# A nanobody against a DUF3263 domain protein from Microbacteriaceae

## The target and its site

The target was a DUF3263 domain-containing protein from Microbacteriaceae, possibly represented here by one domain only. DUF stands for "domain of unknown function".

Target sequence: MMADEELSDWHREILEFERAWPAGRAGKDEAMRTQLSLSPARYYQVLGSVIETEPALRYDPLLVTSLLRNRENRISTREQRITPSTGS

The site combined helical residues with a short loop. Trp10 and Glu13 lay on one helix, Arg33, Thr34, Gln35 and Leu36 on another, and Arg42 on a third; Ser37, Leu38 and Ser39 formed the loop. It therefore offered an aromatic surface, two positive charges and a polar, serine-rich stretch.

The binder was a nanobody, a single antibody domain that reads its target mainly through three loops, CDR1, CDR2 and CDR3. Residues were numbered sequentially along each chain, not by an antibody scheme.

Starting binder sequence: QVQLQESGGGLVQSGGSLRLSCAASRNGVILIGAGWYRQAPGNQRELVASISDDGRTYYVDSVKGRFTISRDIAENTVYLQMNSLNPEDTAVYYCKGVLLYGSSAGIYWGKGTQVTVSS

Here is the predicted structure of the unmutated complex.
């Protein structure tokens, strides 16, 4: 078993925060600091780790699946850009 | 196995000072960020001050200039220095800490410490 099974409150807090503060909502970075005591860089590192766990998927399958799909799309787009291309 | 322990609460006269401490166990964990919350009877638990992993601090307006949150990385401890206390500061104070353990992270709450400010 992975050690992060003992972090169920952790998964809940992170997922509830992301549900309340979707991407682009004004004030999200400040809320990360005041509600989670995390800088934005650290927050996204933690979120990425949480959404890959089975407890997170069981807790909020729609949110977790959406976040994984969005990350997969960003990774796929980034990997297709091996060299800079002109325009779109 | 990982625990946060608050200390430093107690009874103090109006105008007095207290220093709260919140310490994490030292075996393999690092306290990287924390917040102090308080809960008076009949109220919800509310943020007082926080310090994020990059060292930035935040305070609610009612405590600005009177309270200071700080972190001692070597001692794995976060402090709340409370000066110029008044009876409205009476509450149970809770520490909420973000702990690193190996490649994982977690959020933990302490059990609370009572602060009572007499008039």
């Amino acid at each position: 078993m992975m050690a992060d099974e003992e972090l169920s409150d952790w998964h809940r807090e992170i997922l509830e925060f992301e549900r309340a503060w979707p991407a682009g909502r004004a004030g999200k970075d400040e809320a990360m600091r005041t509600q989670l005591s995390l800088s934005p860089a650290r927050y996204y590192q933690v979120l990425g780790s949480v959404i890959e766990t089975e407890p997170a998927l069981r807790y909020d399958p729609l949110l977790v699946t959406s976040l994984l799909r969005n990350r997969e799309n960003r990774i796929s787009t980034r990997e297709q850009r091996i060299t800079p291309s002109t325009g779109s | 196995q990982v625990q946060l322990q608050e200390s430093g609460g107690g009874l103090v006269q109006s105008g007095g000072s207290l220093r709260l401490s919140c310490a994490a166990s030292r075996n393999g964990v690092i306290l990287i960020g924390a917040g102090w919350y308080r809960q008076a009877p009949g109220n919800q638990r509310e943020l007082v001050a926080s310090i994020s992993d990059d060292g930035r601090t935040y305070y609610v307006d009612s405590v600005k200039g009177r309270f200071t949150i700080s972190r001692d990385i070597a001692e794995n401890t976060v402090y709340l220095q409370m000066n110029s206390l008044n009876p409205e500061d009476t509450a149970v104070y809770y520490c909420k800490g973000v702990l690193l353990y190996g490649s994982s992270a977690g959020i933990y709450w302490g059990k609370g410490t009572q602060v009572t400010v007499s008039s």

Every structure and every effect on binding described here was computed; none was measured. Each candidate carried one or more mutations and was compared with the incumbent, the best design up to that point.

## CDR2 against the serine loop and Arg42

The first candidate combined p.Asp53Gly in CDR2 with p.Ser104Ala in CDR3. In the incumbent, Asp53 paired with target Arg42 through opposite charges and hydrogen-bonded with Ser37 and Ser39, whereas Ser104 had no steady target contact. Engineered into the incumbent, the pair was predicted to loosen binding greatly, and the incumbent was retained. The model gave no reliable placement for the new residues. Glycine has no side chain with which to replace the acid, a likely reason for the loss, although the mutations were not separated.

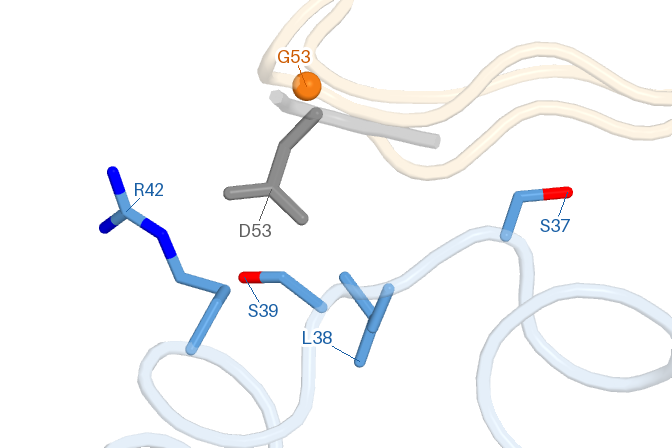
Close-up of p.Asp53Gly laid onto the earlier design's pose, with the old side chain in gray, the new residue in orange and target residues Ser37, Leu38, Ser39 and Arg42 in blue. Throughout, dashed lines are the polar contacts of just the one model drawn; the description keeps to bonds found in a majority of the models.

The second candidate carried p.Asp53Glu, p.Arg56Lys, p.Val98Ile and p.Ile107Thr. Besides the Asp53 contacts, the incumbent had Arg56 against target Arg33 despite their like charges, Val98 against Trp10 and Leu38, and Ile107 against Trp10 and Glu13. The predicted consequence of the four mutations was severely weakened binding, so none was kept. The interface could not be modelled with confidence. Glutamate keeps the charge of aspartate but is longer, which may have suited this position poorly; the other three changes could equally have contributed.

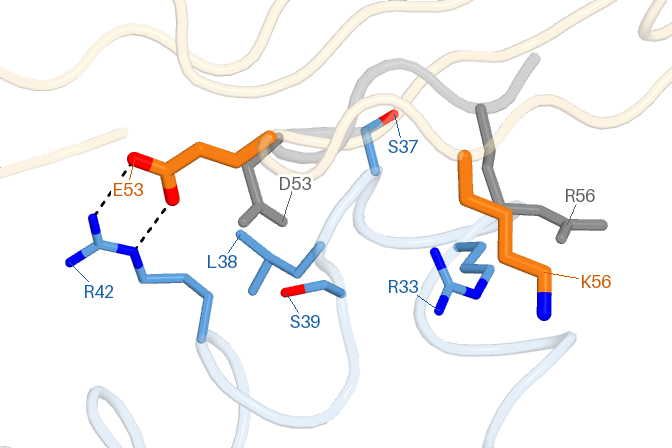
Close-up of p.Asp53Glu and p.Arg56Lys, with target residues Arg33, Ser37, Leu38, Ser39 and Arg42.

The third candidate tested p.Ser104Asn alone, at a CDR3 position without steady target contact. Following this mutation, the binder was expected to bind about as strongly as before, and the incumbent stayed in place. Asn104 made no steady contact either, which agrees with the neutral result.

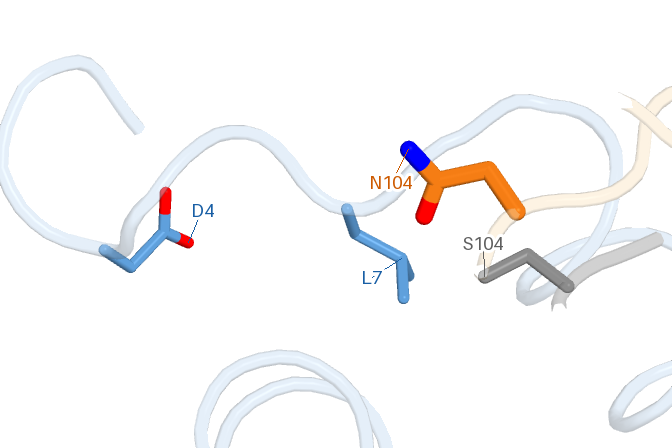
Close-up of p.Ser104Asn, with target residues Asp4 and Leu7.

The fourth candidate joined p.Ser50Pro, p.Ser52Thr and p.Arg56Lys in CDR2 to p.Tyr108Phe in CDR3. The side chain of Ser50 hydrogen-bonded to the backbone of target Arg33. Ser52 hydrogen-bonded to Arg33 and lay against Arg33, Ser37 and Leu38; Arg56 also rested on Arg33, while Tyr108 had no steady contact. With these mutations, the binder was predicted to bind the target less avidly, and the incumbent was kept. The new contacts remained uncertain. Proline lacks the serine hydroxyl, so losing the Ser50 hydrogen bond may have contributed, but the four effects could not be separated.

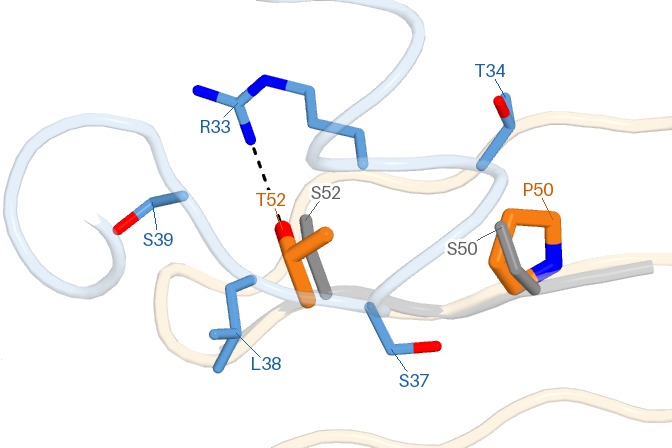
Close-up of p.Ser52Thr and p.Ser50Pro, with target residues Arg33, Thr34, Ser37, Leu38 and Ser39.

## Where CDR1 and CDR2 met Ser37

The fifth candidate paired p.Gly33Leu in CDR1 with p.Asp53Ala in CDR2. Gly33 made only slight contact with target Ser37, while Asp53 held its contacts with Ser37, Ser39 and Arg42. The binder was changed by both mutations, and what followed for predicted binding was a large impairment; neither was carried forward. No trustworthy pose emerged. Alanine cannot replace the charge of aspartate, and leucine is far bulkier than glycine, so either change might have been responsible.

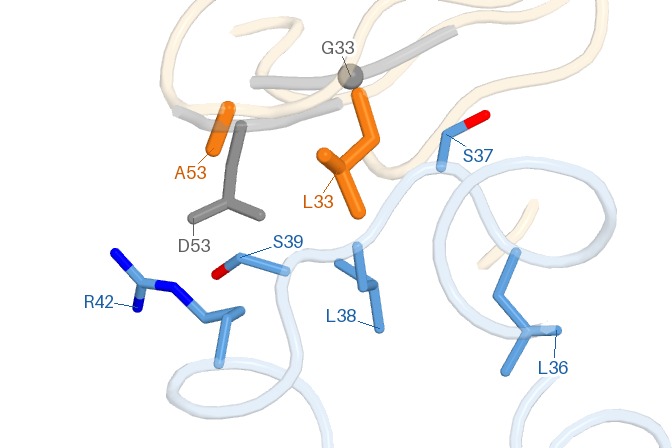
Close-up of p.Asp53Ala and p.Gly33Leu laid onto the earlier design's pose, with target residues Leu36, Ser37, Leu38, Ser39 and Arg42.

The sixth candidate combined p.Gly33Lys with p.Tyr108Val. Again, Gly33 lay lightly beside Ser37 and Tyr108 had no steady target contact. Engineered into the incumbent, the two mutations were predicted to loosen binding greatly, and the incumbent stood. The model did not resolve their contacts. A long, charged lysine in place of glycine may have been hard to accommodate beside Ser37, though p.Tyr108Val was not tested separately.

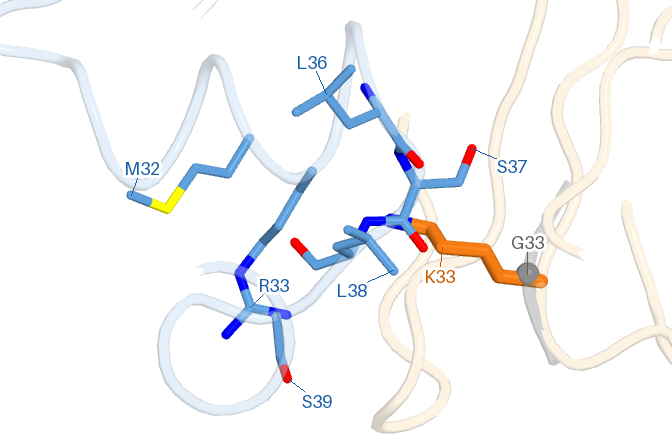
Close-up of p.Gly33Lys laid onto the earlier design's pose, with target residues Met32, Arg33, Leu36, Ser37, Leu38 and Ser39.

The seventh candidate carried p.Ile51Leu alone. Ile51, in CDR2, made slight contact with Ser37. The predicted consequence was essentially preserved binding, and the incumbent was left unchanged. Leu51 kept the same light contact, while neighbouring Ser50 gained a hydrogen bond to Ser37. Isoleucine and leucine are similar in size and greasiness, which probably explains the small effect.

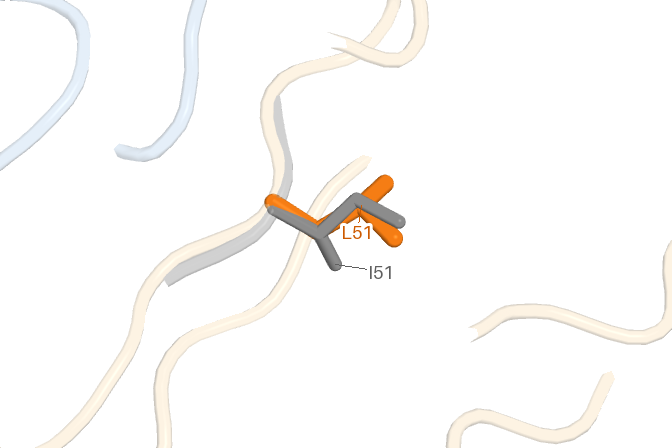
Close-up of p.Ile51Leu, with no target residue close enough to be drawn.

The eighth candidate brought together p.Ile32Val and p.Ala34Met in CDR1 and p.Val98Ile and p.Gly102Asp in CDR3. Ile32 rested on Arg42, the backbone of Ala34 hydrogen-bonded to Ser37, and Val98 lay against Trp10 and Leu38; Gly102 had no steady contact. Following these mutations, the binder was expected to bind far more weakly, and all four were dropped. Without a confident pose, the contacts could not assign the loss to any one of them.

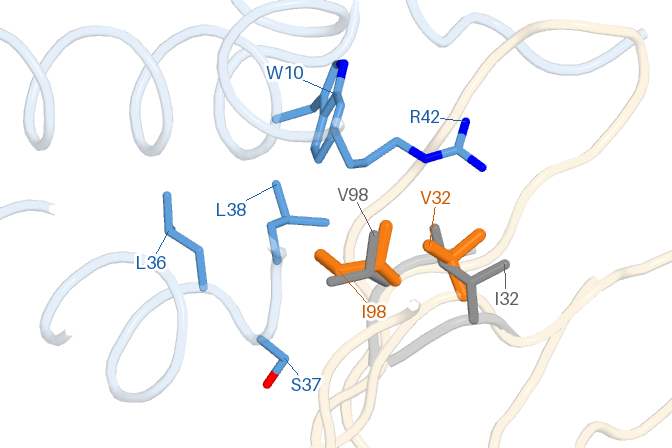
Close-up of p.Val98Ile and p.Ile32Val, with target residues Trp10, Leu36, Ser37, Leu38 and Arg42.

## The acids of CDR2 and the Trp10 edge

The ninth candidate changed two CDR2 residues facing Arg33, through p.Asp54Trp and p.Arg56Asp. Asp54 formed a salt bridge with Arg33 and lay against Ser39, while Arg56 rested on Arg33. With both mutations, the binder was predicted to bind the target much less avidly, and the incumbent was retained. The resulting contacts were not modelled reliably. Tryptophan removes the negative charge of Asp54, a plausible cause, but the new acid at position 56 confounded the test.

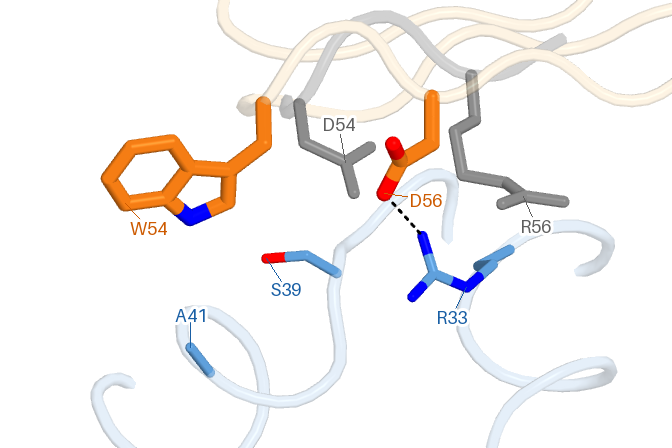
Close-up of p.Asp54Trp and p.Arg56Asp, with target residues Arg33, Ser39 and Ala41.

The tenth candidate returned to p.Asp53Gly, now joined by p.Ile107Glu in CDR3. Asp53 still bridged the serine loop and Arg42, and Ile107 lay against Trp10 and Glu13. The binder was changed by the pair, and what followed for predicted binding was a large impairment, so the incumbent remained. The pose was again uncertain. Besides the loss of the Asp53 side chain, a glutamate placed near target Glu13 may have been repelled by its like charge.

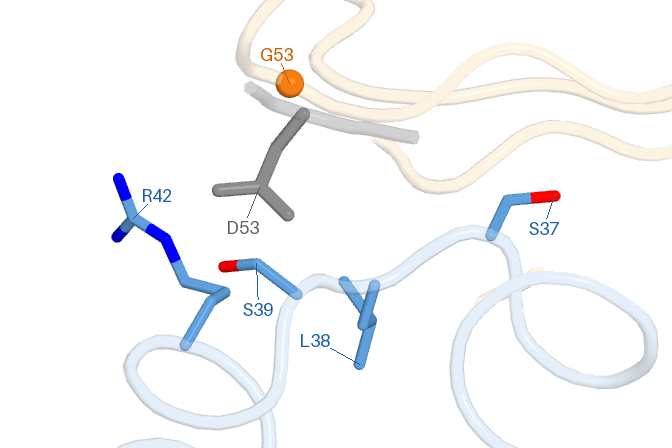
Close-up of p.Asp53Gly laid onto the earlier design's pose, with target residues Ser37, Leu38, Ser39 and Arg42.

The eleventh candidate isolated position 107 with p.Ile107Ala, replacing the side chain that lay against Trp10 and Glu13. Engineered into the incumbent, the mutation was predicted to tighten binding, and this candidate became the new incumbent. Ala107 still touched Trp10 but no longer Glu13, and neighbouring Ala105 lost its packing against Trp10. These reduced contacts do not explain the gain.

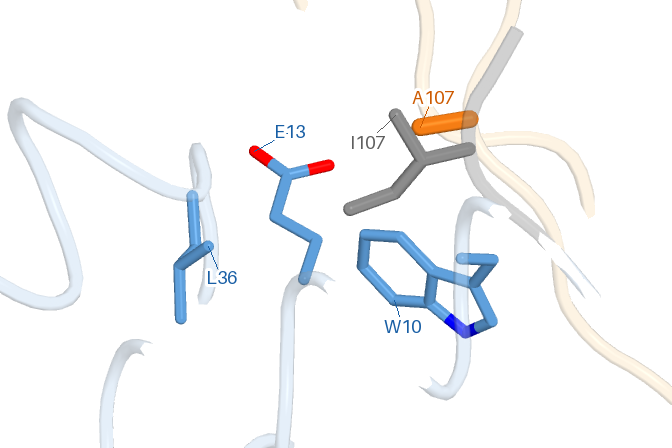
Close-up of p.Ile107Ala, with target residues Trp10, Glu13 and Leu36.

## CDR2 over Arg33 and Thr34

The twelfth candidate added p.Ser52Thr and p.Val98Ile to the Ala107 incumbent. Ser52 lay against Arg33, Ser37 and Leu38, and Val98 against Trp10. The predicted consequence was weakened binding, and neither mutation was kept. Thr52 hydrogen-bonded to Arg33 and also reached Ser39, while Ile98 touched both Trp10 and Leu38. However, Asp53 lost its hydrogen bond to the Ser39 backbone and its packing on Arg42, and Asp54 lost its packing on Ser39. The bulkier side chains may have disturbed these acids.

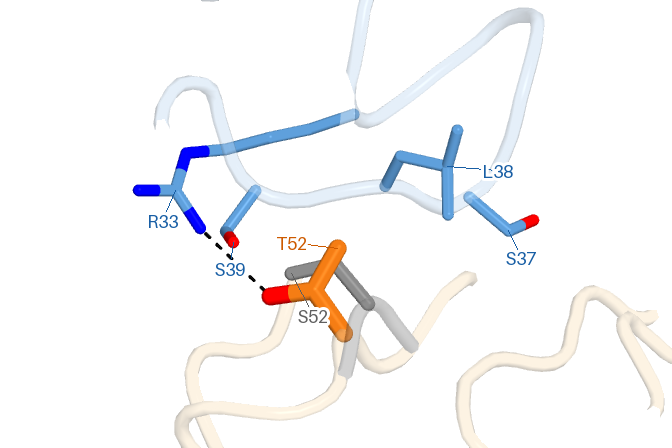
Close-up of p.Ser52Thr, with target residues Arg33, Ser37, Leu38 and Ser39.

The thirteenth candidate tested p.Asp54Gln alone, replacing the partner of Arg33 in a salt bridge. Following this mutation, the binder was expected to bind more weakly, and the incumbent held. Gln54 still lay against Ser39, but the salt bridge was gone, and Ser52 lost its packing on Ser37. Glutamine is neutral, so the missing charge probably accounted for much of the loss.

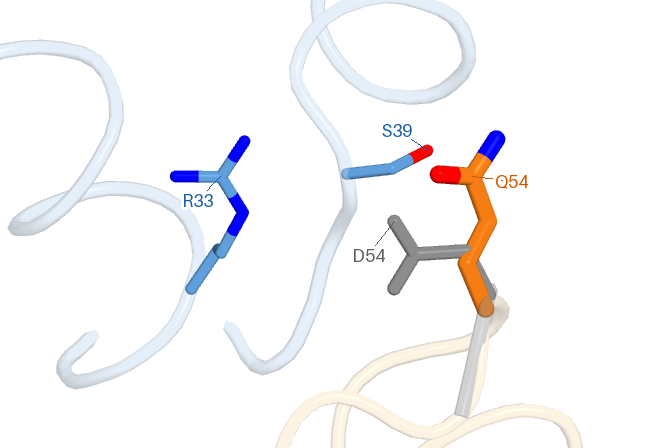
Close-up of p.Asp54Gln, with target residues Arg33 and Ser39.

The fourteenth candidate combined p.Asp54Asn with p.Tyr58Ser, also in CDR2. Asp54 again paired with Arg33, and Tyr58 packed against Thr34. With the two mutations, the binder was predicted to bind much less avidly, and the incumbent was kept. Asn54 retained only its contact with Ser39, while Ser58 hydrogen-bonded to Glu30 instead of covering Thr34. The loss of a charge and of a large aromatic surface both offered plausible reasons, but their shares were unresolved.

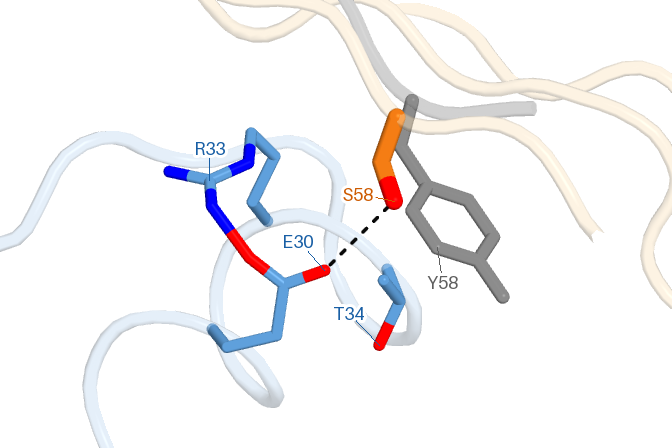
Close-up of p.Tyr58Ser, with target residues Glu30, Arg33 and Thr34.

The fifteenth candidate joined p.Tyr58Phe to p.Ala105Glu in CDR3. Tyr58 packed against Thr34, and the backbone of Ala105 hydrogen-bonded to Trp10. The binder was changed by both mutations, and what followed was a predicted enhancement; both passed into the new incumbent. Phe58 kept the Thr34 contact. Glu105 packed against Trp10 and Val46 and hydrogen-bonded to His11, perhaps helping through its greater reach, although the gain belonged to the pair.

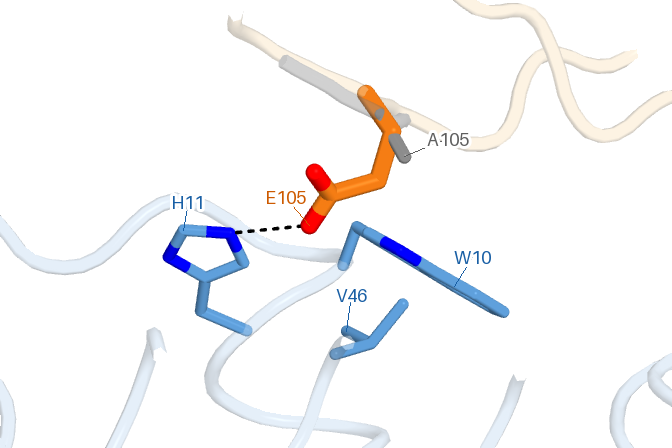
Close-up of p.Ala105Glu, with target residues Trp10, His11 and Val46.

## CDR1, CDR2 and CDR3 around the serine loop

The sixteenth candidate carried p.Gly33Ser, p.Arg56Lys, p.Phe58Tyr and p.Leu99Ala. Gly33 barely met Ser37, Arg56 rested on Arg33, Phe58 packed against Thr34, and Leu99, in CDR3, had no steady target contact. Engineered into the incumbent, the four mutations were predicted to tighten binding, and all were carried forward. Ser33 packed on Ser37 and hydrogen-bonded to its backbone, while Lys56 and Tyr58 kept the contacts of their predecessors. Glu105 gained a salt bridge with Arg42 as Asp53 lost its own. The small, polar Ser33 may have helped, but no single mutation could be credited.

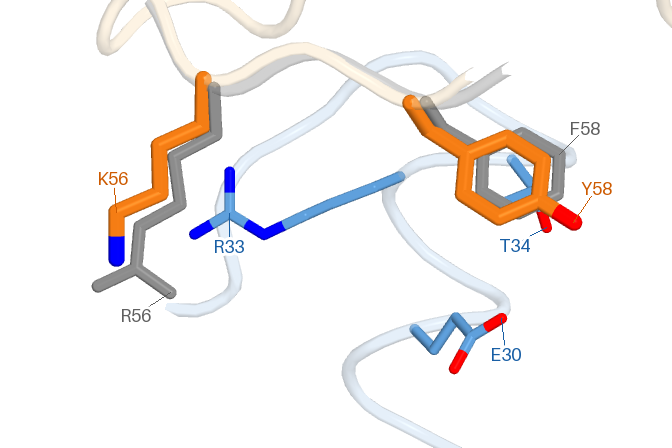
Close-up of p.Phe58Tyr and p.Arg56Lys, with target residues Glu30, Arg33 and Thr34.

The seventeenth candidate paired p.Ser33His with p.Ser50Arg. Ser33 contacted Ser37, and Ser50 hydrogen-bonded to the backbone of Arg33. The predicted consequence was severely weakened binding, and the incumbent was retained. No dependable pose was obtained. Both replacements were much larger than serine, and Arg50 also brought positive charge towards Arg33, so crowding or repulsion may have contributed.

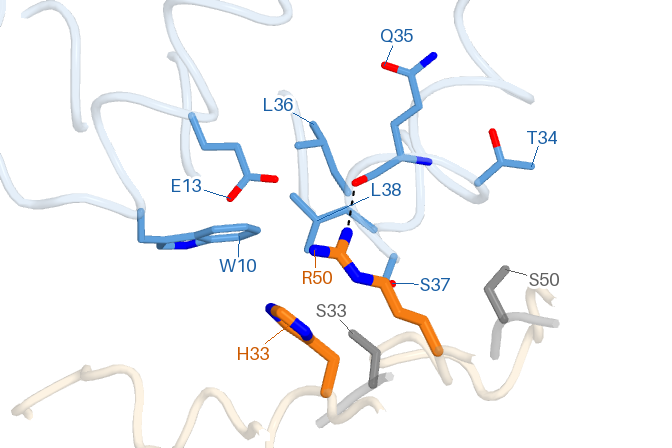
Close-up of p.Ser50Arg and p.Ser33His, with target residues Trp10, Glu13, Thr34, Gln35, Leu36, Ser37 and Leu38.

The eighteenth candidate assembled p.Gly35His, p.Ser52Glu, p.Leu100Met and p.Gly106Ala. Gly35, Leu100 and Gly106 lightly touched Ser37, Arg42 and Trp10 respectively, while Ser52 hydrogen-bonded to Arg33 and packed on Leu38. Following these mutations, the binder was expected to bind far more weakly, and none was adopted. The model left the new contacts unsettled. Bulk at Gly35 or Ser52 may have mattered, but the combination hid the cause.

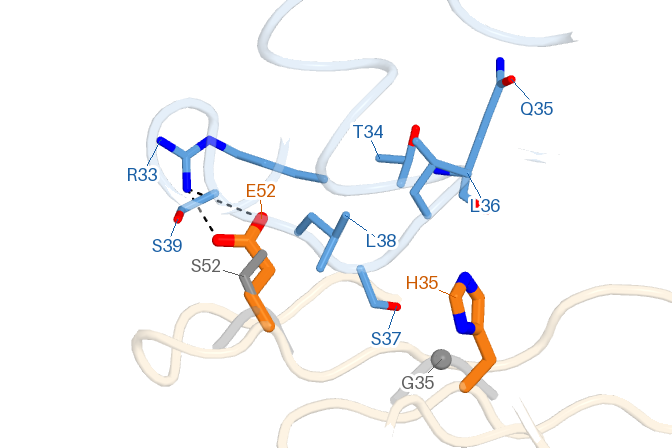
Close-up of p.Ser52Glu and p.Gly35His, with target residues Arg33, Thr34, Gln35, Leu36, Ser37, Leu38 and Ser39.

The nineteenth candidate changed only Asp53, through p.Asp53Tyr. In the incumbent, Asp53 hydrogen-bonded to Ser39 and packed on Arg42. With this mutation, the binder was predicted to bind the target much less avidly, and the incumbent was unchanged. The pose was not reliable, but tyrosine is bulkier than aspartate and lacks its charge, either of which may explain the loss.

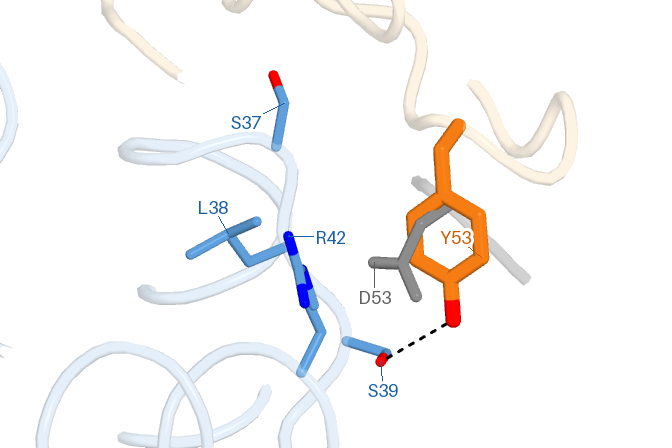
Close-up of p.Asp53Tyr, with target residues Ser37, Leu38, Ser39 and Arg42.

The best design was therefore the sixteenth candidate, predicted to bind far more strongly than the starting binder. It differed from that binder by p.Gly33Ser, p.Arg56Lys, p.Leu99Ala, p.Ala105Glu and p.Ile107Ala; position 58 had returned to tyrosine.

Final binder sequence: QVQLQESGGGLVQSGGSLRLSCAASRNGVILISAGWYRQAPGNQRELVASISDDGKTYYVDSVKGRFTISRDIAENTVYLQMNSLNPEDTAVYYCKGVALYGSSEGAYWGKGTQVTVSS

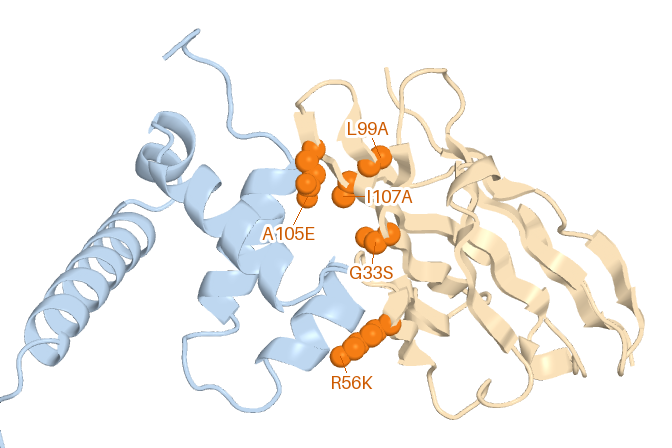
The whole final complex, with the target in pale blue, the binder in pale orange and the side chains that differ from the start as orange spheres.

## What this target wants from a binder

The predictions favoured a CDR2 that presented acids to the target's positive charges. Aspartate at position 53, beside Ser39 and Arg42, was the clearest requirement: tyrosine alone was predicted to be very costly, and glycine, alanine and glutamate appeared only in candidates that lost heavily. At position 54, aspartate was favoured for its salt bridge with Arg33; neutral glutamine alone weakened predicted binding.

Small residues seemed to suit the ground around Ser37 and Arg33. Serine at 33 was part of an improved design, whereas leucine, lysine and histidine there accompanied large losses. Serine was also the safer choice at 50 and 52, though every alternative was tested in combination. An aromatic residue at 58 was favoured over Thr34, with phenylalanine and tyrosine both present in improved designs. Lysine at 56 appeared in both failed and improved candidates, so its own effect remained open.

Against Trp10, the predictions favoured alanine at 107, the one gain traced to a single mutation. Glutamate at 105 was promising but unproven alone, while isoleucine at 98 never appeared in an improved candidate. Lys96, which paired with Glu13 and hydrogen-bonded to the Gln35 backbone, was never varied and would reasonably be kept. Overall, the predictions advised against removing the CDR2 acids or crowding the serine loop, and suggested that positions 51 and 104 tolerated the modest changes tested alone.